# Reviewing a minibinder against a Cytophagales DinB superfamily protein

One glutamine on a helix of the target, a DinB superfamily protein from Cytophagales, met residues from successive turns of the starting binder's first helix. Candidates derived from this 76-residue minibinder were each compared with the best design so far, called the reference. All structures and effects on binding here were computed, so they are plausible estimates and not measurements.

Target sequence: MQESQRIADQLKRSMEGEAWHGPALLELLADVSAPEAAAHPLPVAHSIWELCLHLNCWQVAVLQRLQGQAMEYAPDEDWPTPPAPTEAAWQQALEQLQYTYRQLQAAILQLPDEQLEQPCPGKNYSLYILLHGLIQHILYHGGQIALLRKALQV

Starting binder: MTPEEKLEETKEVFVRQSVAIAENMQEFLEGNPNASPEEIEAQQKVAEQQQRLLILSFVLVVNRILKQAAEEEAAQ

Predicted complex (target, then binder):
């Protein structure tokens, strides 16, 4: 099995399941309503909706870097303000997160393994580190979402 | 999926998401007829930020599909 296929499998497990540790990101998000997503049960912490938008920003950044483009968000640009909290807007955010994920999976599966050792554009670390970093980032914020769900009694 | 089918799917997602951004803004205005100019401007900036990221995502996806199709053709 190609290493890029192994990375794509780990991304799938972190997003769709079955993740080793417990619920995957999309499993955590599946029964969250728009009011719950918008809520701040921990006032100084980000909402589930903000975390979702943040995760999608970084999925897009990884897609861009896989195409050889150095890209940085301006300060706080990777933390978009959510729109007014309707169920339609929440479903739109979930659709975009999932769509970007599927495009990343397709892009990773198309990577020749030798490209994994190439530098991430504008960085002094490899595409291998970038892709595993994305998986780690998804799980990191998945843990925050799991905690927020408990606070909201979801 | 063929490249044409992938591009059509990409277009459908982009159009649906772009329309949804506009609908969210219109729903805000209809639901908040007394919104201040500052509140309206804040929501417009949210919609603009959403649209910019959506356009970037669309361009990245289209470019990848076209590059893959060209590479597969060259390998024949």
């Amino acid at each position: 099995m190609q290493e890029s296929q192994r990375i794509a499998d780990q991304l799938k497990r972190s997003m769709e399941g079955e993740a080793w540790h417990g619920p995957a990101l999309l499993e955590l998000l599946a029964d969250v309503s728009a009011p719950e997503a918008a809520a701040h049960p921990l006032p100084v912490a980000h909402s589930i909706w903000e975390l979702c938008l943040h995760l999608n920003c970084w999925q897009v950044a990884v897609l861009q870097r896989l195409q050889g483009q150095a890209m940085e968000y301006a300060p706080d640009e990777d933390w978009p303000t959510p729109p007014a909290p309707t169920e339609a807007a929440w479903q739109q955010a979930l659709e975009q997160l999932q769509y970007t994920y599927r495009q990343l999976q397709a892009a990773i599966l198309q990577l020749p393994d030798e490209q994994l050792e190439q530098p991430c554009p504008g960085k002094n670390y490899s595409l291998y580190i970038l892709l595993h970093g994305l998986i780690q980032h998804i799980l990191y914020h998945g843990g925050q979402i799991a905690l927020l769900r408990k606070a909201l009694q979801v | 999926m063929t490249p044409e089918e992938k591009l059509e799917e990409t277009k459908e997602v982009f159009v649906r998401q772009s329309v949804a951004i506009a609908e969210n803004m219109q729903e805000f205005l209809e639901g908040n007829p007394n919104a201040s100019p500052e509140e309206i401007e804040a929501q417009q900036k949210v919609a603009e930020q959403q649209q910019r990221l959506l356009i970037l995502s669309f361009v990245l996806v289209v470019n990848r599909i076209l590059k893959q199709a060209a590479e597969e053709e060259a390998a024949q």

That glutamine was Q92. The binder's first helix also reached target E95 and Y99, while its second ran from the target's loop at T81 and P83, across V60, to Q103 and Q110.

## I to T at position 21

Threonine at this first-helix position ranked higher than the starting design. Isoleucine had only grazed target Q92, whereas threonine hydrogen-bonded to it, and binder Q50 gained a bond to Q92 too. A small hydroxyl-bearing side chain probably suited the amide better than a hydrocarbon. This candidate became the reference.

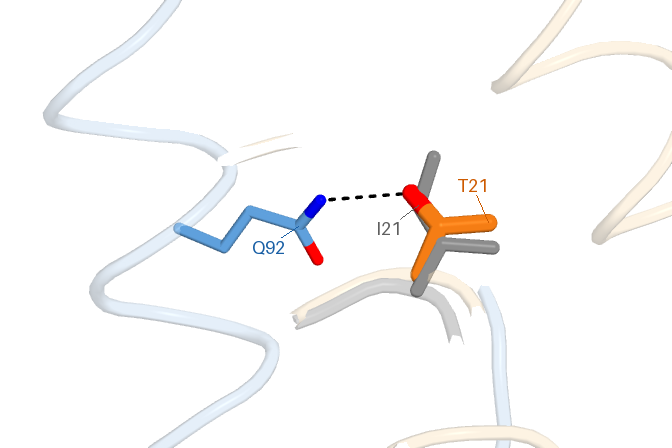
I to T at position 21 beside target Q92, with the old side chain gray, the new one orange and the target blue. The close-ups each come from a single predicted structure, whose polar contacts are dashed; some don't hold up in repeat predictions, and the text doesn't count them.

## V to I at position 13, R to Q at 16, L to K at 53, L to F at 54

These edits gave a far poorer predicted binder. In the reference, the four positions met target Y99, E95, V60 and Q96, respectively. The candidate settled elsewhere, against target H21, A146 and L147. Removing a salt bridge or placing a charge by V60 may have contributed, but neither was isolated.

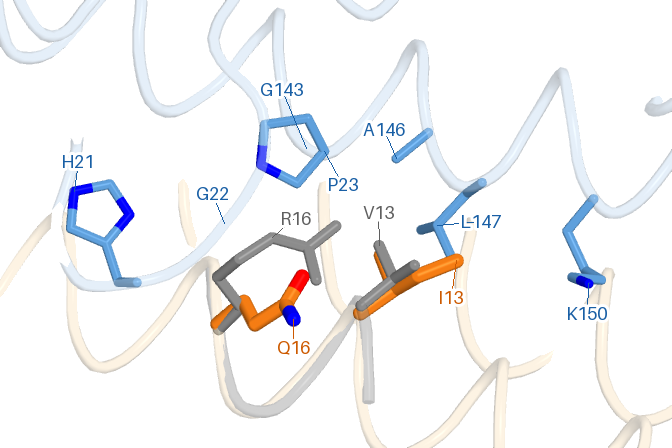
V to I at position 13 and R to Q at 16 near target H21, L147 and K150, with the old binder overlaid on the new pose.

## L to M at position 53

Methionine here in the second helix ranked about level with the reference and was not kept. Like leucine, it rested against target V60, which probably preserved the position's hydrophobic role. Contacts from binder Q49 to target E77 and binder L60 to target L63 disappeared without evident cost.

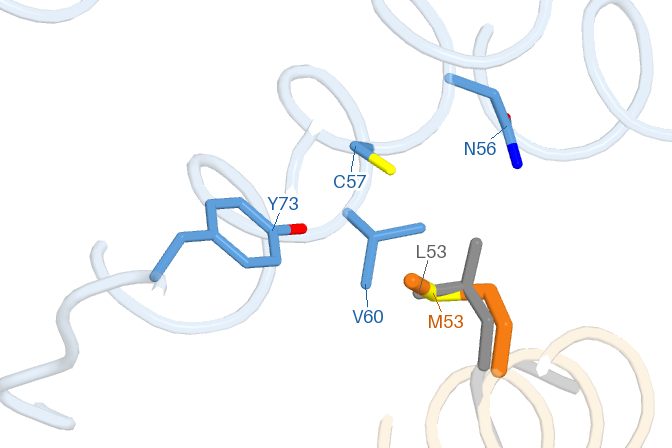
L to M at position 53 among target C57, V60 and Y73.

## Q to E at position 17, L to F at 53, L to V at 54, R to E at 64

This candidate ranked lower. Binder E17 still bonded to target Q92, but put a negative charge near target E95, formerly a hydrogen-bond partner. Binder F53 spread onto target C57 and Y73, V54 hardly reached target Q96, and E64 left target Q103 and A107 for Q67. Charge repulsion was a plausible cause, though inseparable from the other changes.

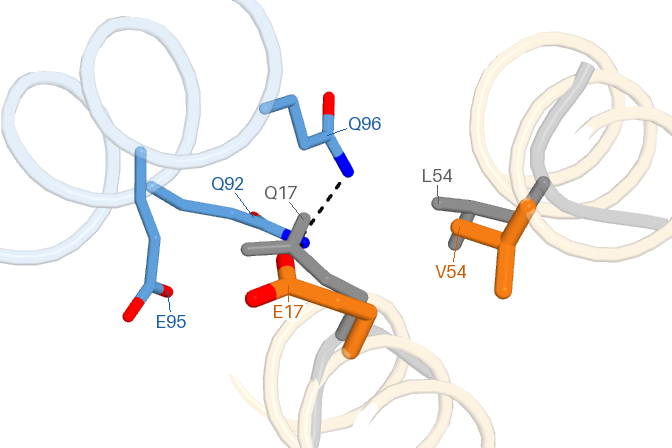
Q to E at position 17 and L to V at 54 beside target Q92, E95 and Q96.

## Q to K at position 49

Lysine left the ranking essentially unchanged, so glutamine stayed. From the second helix, binder Q49 had bonded to the backbone of target E77 and leaned on P80. Lysine made no lasting contact, suggesting that these loop interactions contributed little.

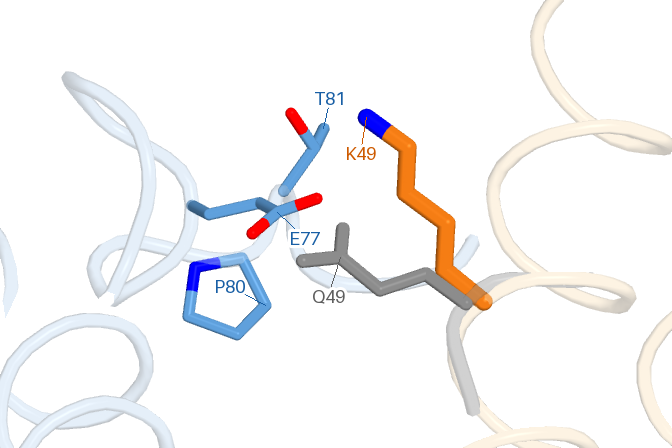
Q to K at position 49 near target E77, P80 and T81.

## E to A at position 27, V to W at 46, L to Y at 54, N to H at 63

Together these edits ranked far lower. Binder A27 lost a faint contact with target T86, W46 traded target T81 for P82, Y54 stayed on target Q96, and H63 bonded to target Q67. Unedited binder Q17 lost hydrogen bonds to target Q92 and E95, and binder Q50 lost its bond to Q92. The added bulk may have disturbed this polar network.

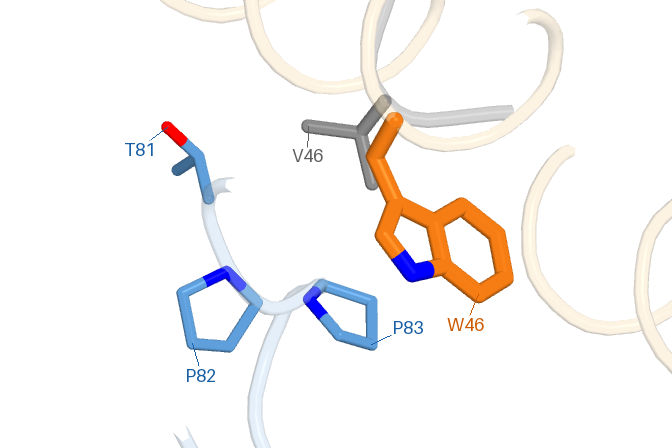
V to W at position 46 against target T81, P82 and P83.

## R to Q at position 64

Glutamine near the end of the second helix made a comparable predicted binder and was not adopted. Arginine had bonded to target Q103 and lain against A107; glutamine bonded to the Q103 backbone and still touched A107. A positive charge therefore seemed dispensable here.

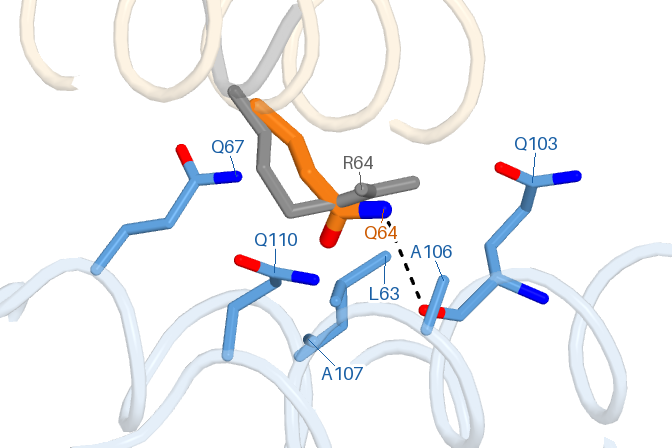
R to Q at position 64 near target Q103, A107 and Q110.

## R to D at position 16, Q to L at 17, E to N at 27, V to Q at 46

The result was a much poorer predicted binder. It could not be placed reliably, leaving its contacts unknown. Aspartate reversed the charge that had paired with target E95, and leucine removed the amide that had bonded to target Q92 and E95. Either could have mattered, as could the edits facing the target's loop.

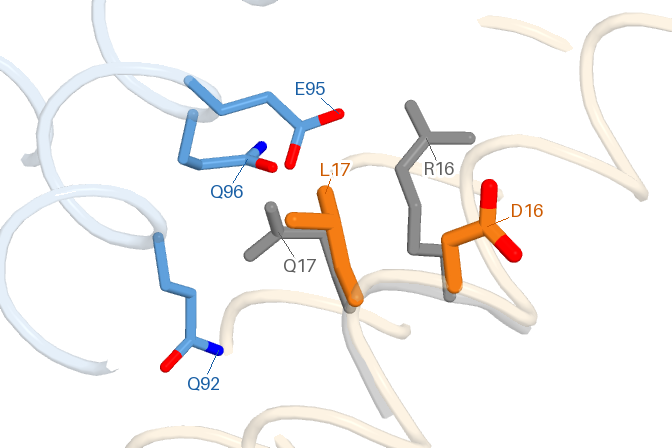
Q to L at position 17 and R to D at 16, overlaid on the reference pose near target Q92, E95 and Q96.

## Q to F at position 17

Phenylalanine alone ranked far below the reference. The binder moved, and the ring lay against target H21, G142, G143 and A146. Unable to reproduce glutamine's side-chain bonds to target Q92 and E95, it probably deprived the original site of a polar anchor.

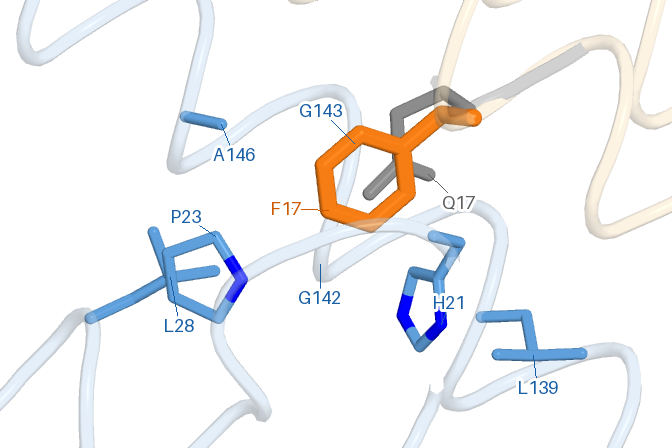
Q to F at position 17 near target H21, G143 and A146, with the old binder overlaid on the new pose.

## L to E at position 60

With glutamate here, predicted binding was far poorer. Leucine had nestled against target L63, Q64 and Q67 from the second helix, while the candidate had no dependable placement. Burying a carboxylate on that partly hydrophobic patch was presumably costly.

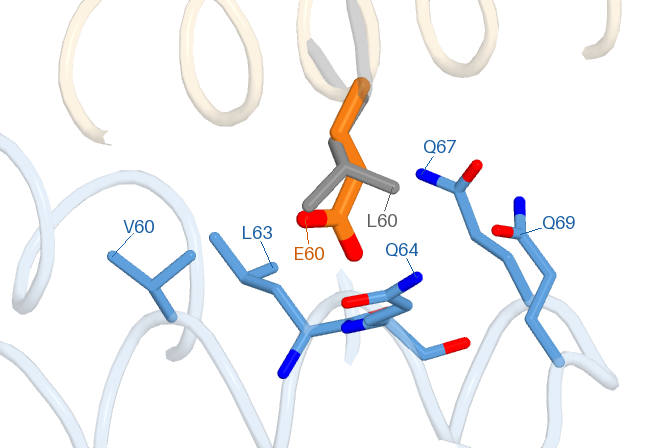
L to E at position 60, overlaid on the reference pose near target L63, Q64 and Q67.

## Q to N at position 49

Asparagine ranked about the same and was not carried forward. Like lysine, it gave up target E77 and P80. Binder Q50 also lost its bond to target Q92, while binder Q43 gained one to the backbone of target A84. None of the lost contacts appeared essential.

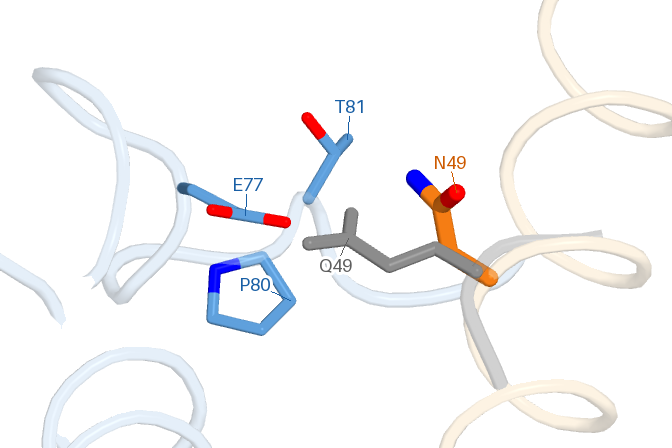
Q to N at position 49 near target E77, P80 and T81.

## Q to F at position 50

Phenylalanine at this second-helix position ranked lower. It replaced a hydrogen bond to target Q92 with packing against target L53 and Q92. Since the previous candidate had lost that bond harmlessly, the ring's bulk or nonpolar character was the likelier problem.

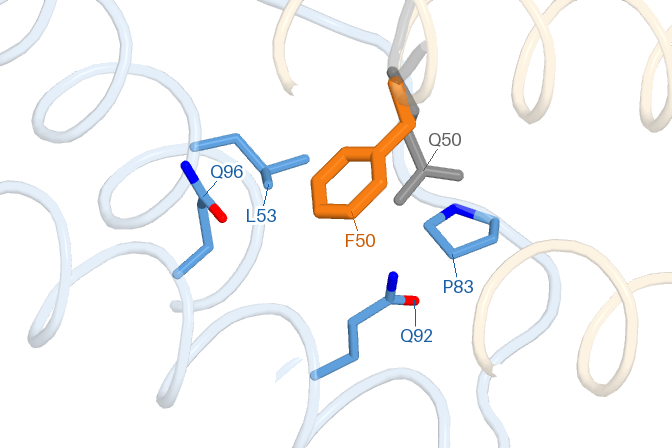
Q to F at position 50 among target L53, P83 and Q92.

## T to F at position 21

Replacing threonine with phenylalanine produced a far poorer predicted binder. The ring touched target Q92, but the hydrogen bonds from binder positions 21 and 50 both vanished. Taken with the original isoleucine, this suggested a preference for a small polar side chain.

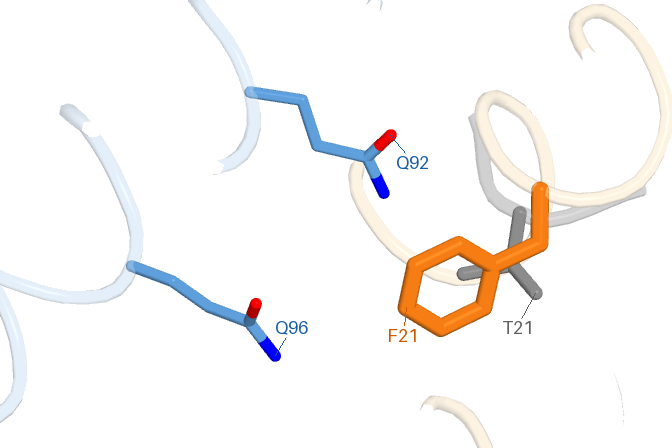
T to F at position 21 beside target Q92 and Q96.

## Q to I at position 49

Isoleucine ranked far lower. The binder adopted another pose, with this residue against target P35 and E36 instead of E77 and P80. Lost contacts did not explain the drop, because lysine and asparagine had shed the same ones. A hydrophobic side chain may have favored a competing placement.

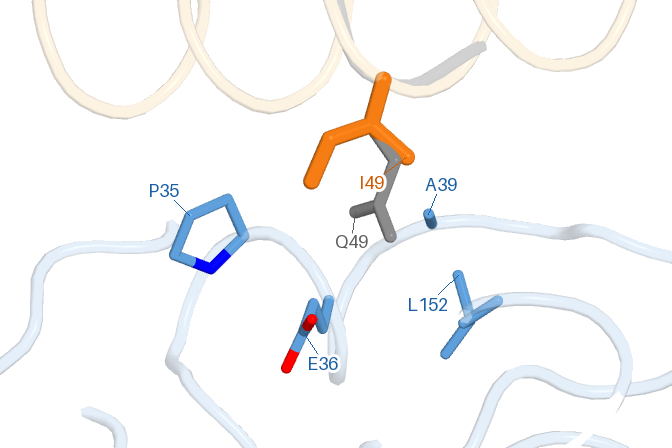
Q to I at position 49 near target P35 and E36, with the old binder overlaid on the new pose.

## V to Y at position 46, Q to M at 49, V to M at 61, R to N at 64

This combination ranked much lower. Binder Y46 left target T81 and added L53 and P82, while binder M49 kept target P80 but lost E77. Binder M61 remained on target Q103, and binder N64 bonded to target Q67 instead of Q103. These modest shifts did not explain so large a decline.

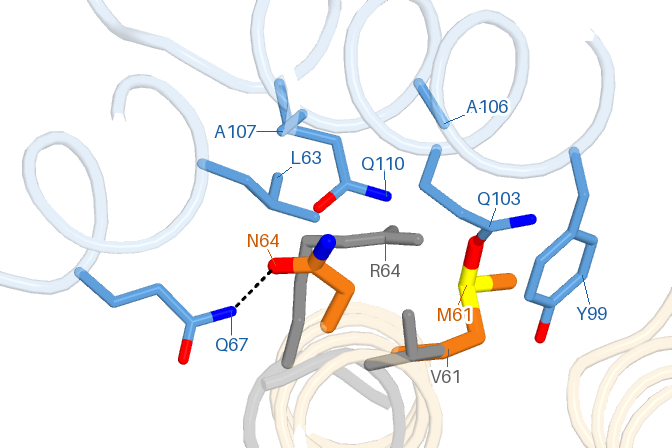
R to N at position 64 and V to M at 61 near target Q67, Q103 and A107.

## R to Y at position 16

Tyrosine made a much poorer predicted binder, with no trustworthy pose. Arginine had formed a salt bridge with target E95, which a neutral ring could not replace. That pairing likely helped locate the first helix, consistent with the earlier combinations containing glutamine or aspartate here.

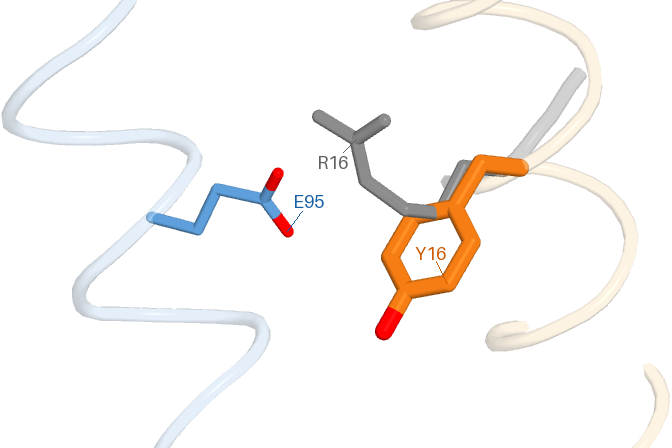
R to Y at position 16, overlaid on the reference pose beside target E95.

## T to A at position 10, L to I at 54, L to R at 56, S to I at 57

These edits ranked higher and all entered the reference. Binder S57 had scarcely reached target Q96 and Y99, whereas isoleucine packed against both and against V60. Binder R56 kept target V60 and exchanged Q64 for M71. Position 10 still only brushed target Y99, and position 54 loosened its contact with target Q96. Elsewhere, binder E9 gained contact with target Y99 and a salt bridge to R102. Fuller hydrophobic packing at position 57 was a plausible contributor, but no edit was tested alone.

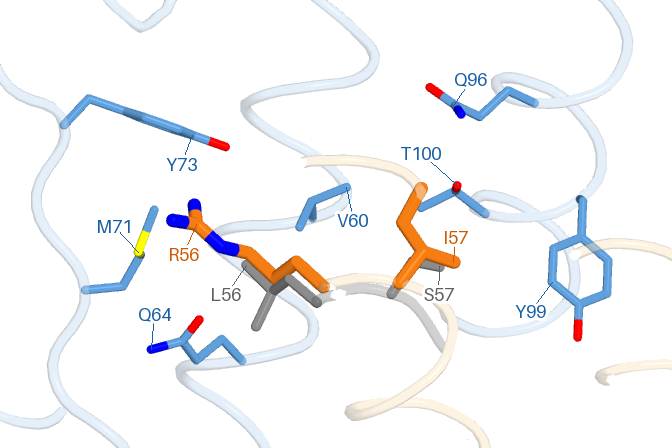
L to R at position 56 and S to I at 57 among target V60, M71, Q96 and Y99.

## The resulting design and the target's preferences

That last candidate was the best overall and a better predicted binder than the start. It carried I to T at position 21, T to A at 10, L to I at 54, L to R at 56 and S to I at 57.

Final binder: MTPEEKLEEAKEVFVRQSVATAENMQEFLEGNPNASPEEIEAQQKVAEQQQRLIIRIFVLVVNRILKQAAEEEAAQ

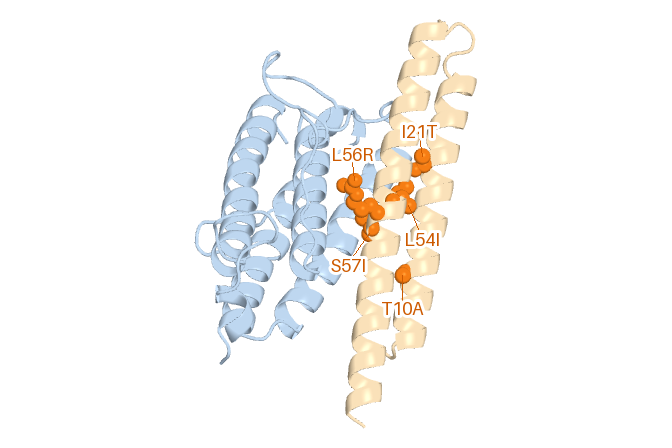
The final complex, with the target pale blue, the binder pale orange and side chains changed from the start as orange spheres.

The predictions favored a polar network around target Q92 and E95, supplied by a positive arginine at binder position 16, glutamines at 17 and 50, and a small hydrogen-bonding threonine at 21. An aromatic ring ranked lower at each of these positions.

Along the second helix, they favored hydrophobic cover around target V60 and L63: leucine or methionine at binder position 53, and leucine rather than glutamate at 60. Binder I57 and R56 were supported only as part of a combination. Position 49 tolerated lysine and asparagine but not isoleucine, and position 64 accepted a neutral amide. Overall, the predictions argued against crowding target Q92 or placing negative charge beside E95 or the hydrophobic patch.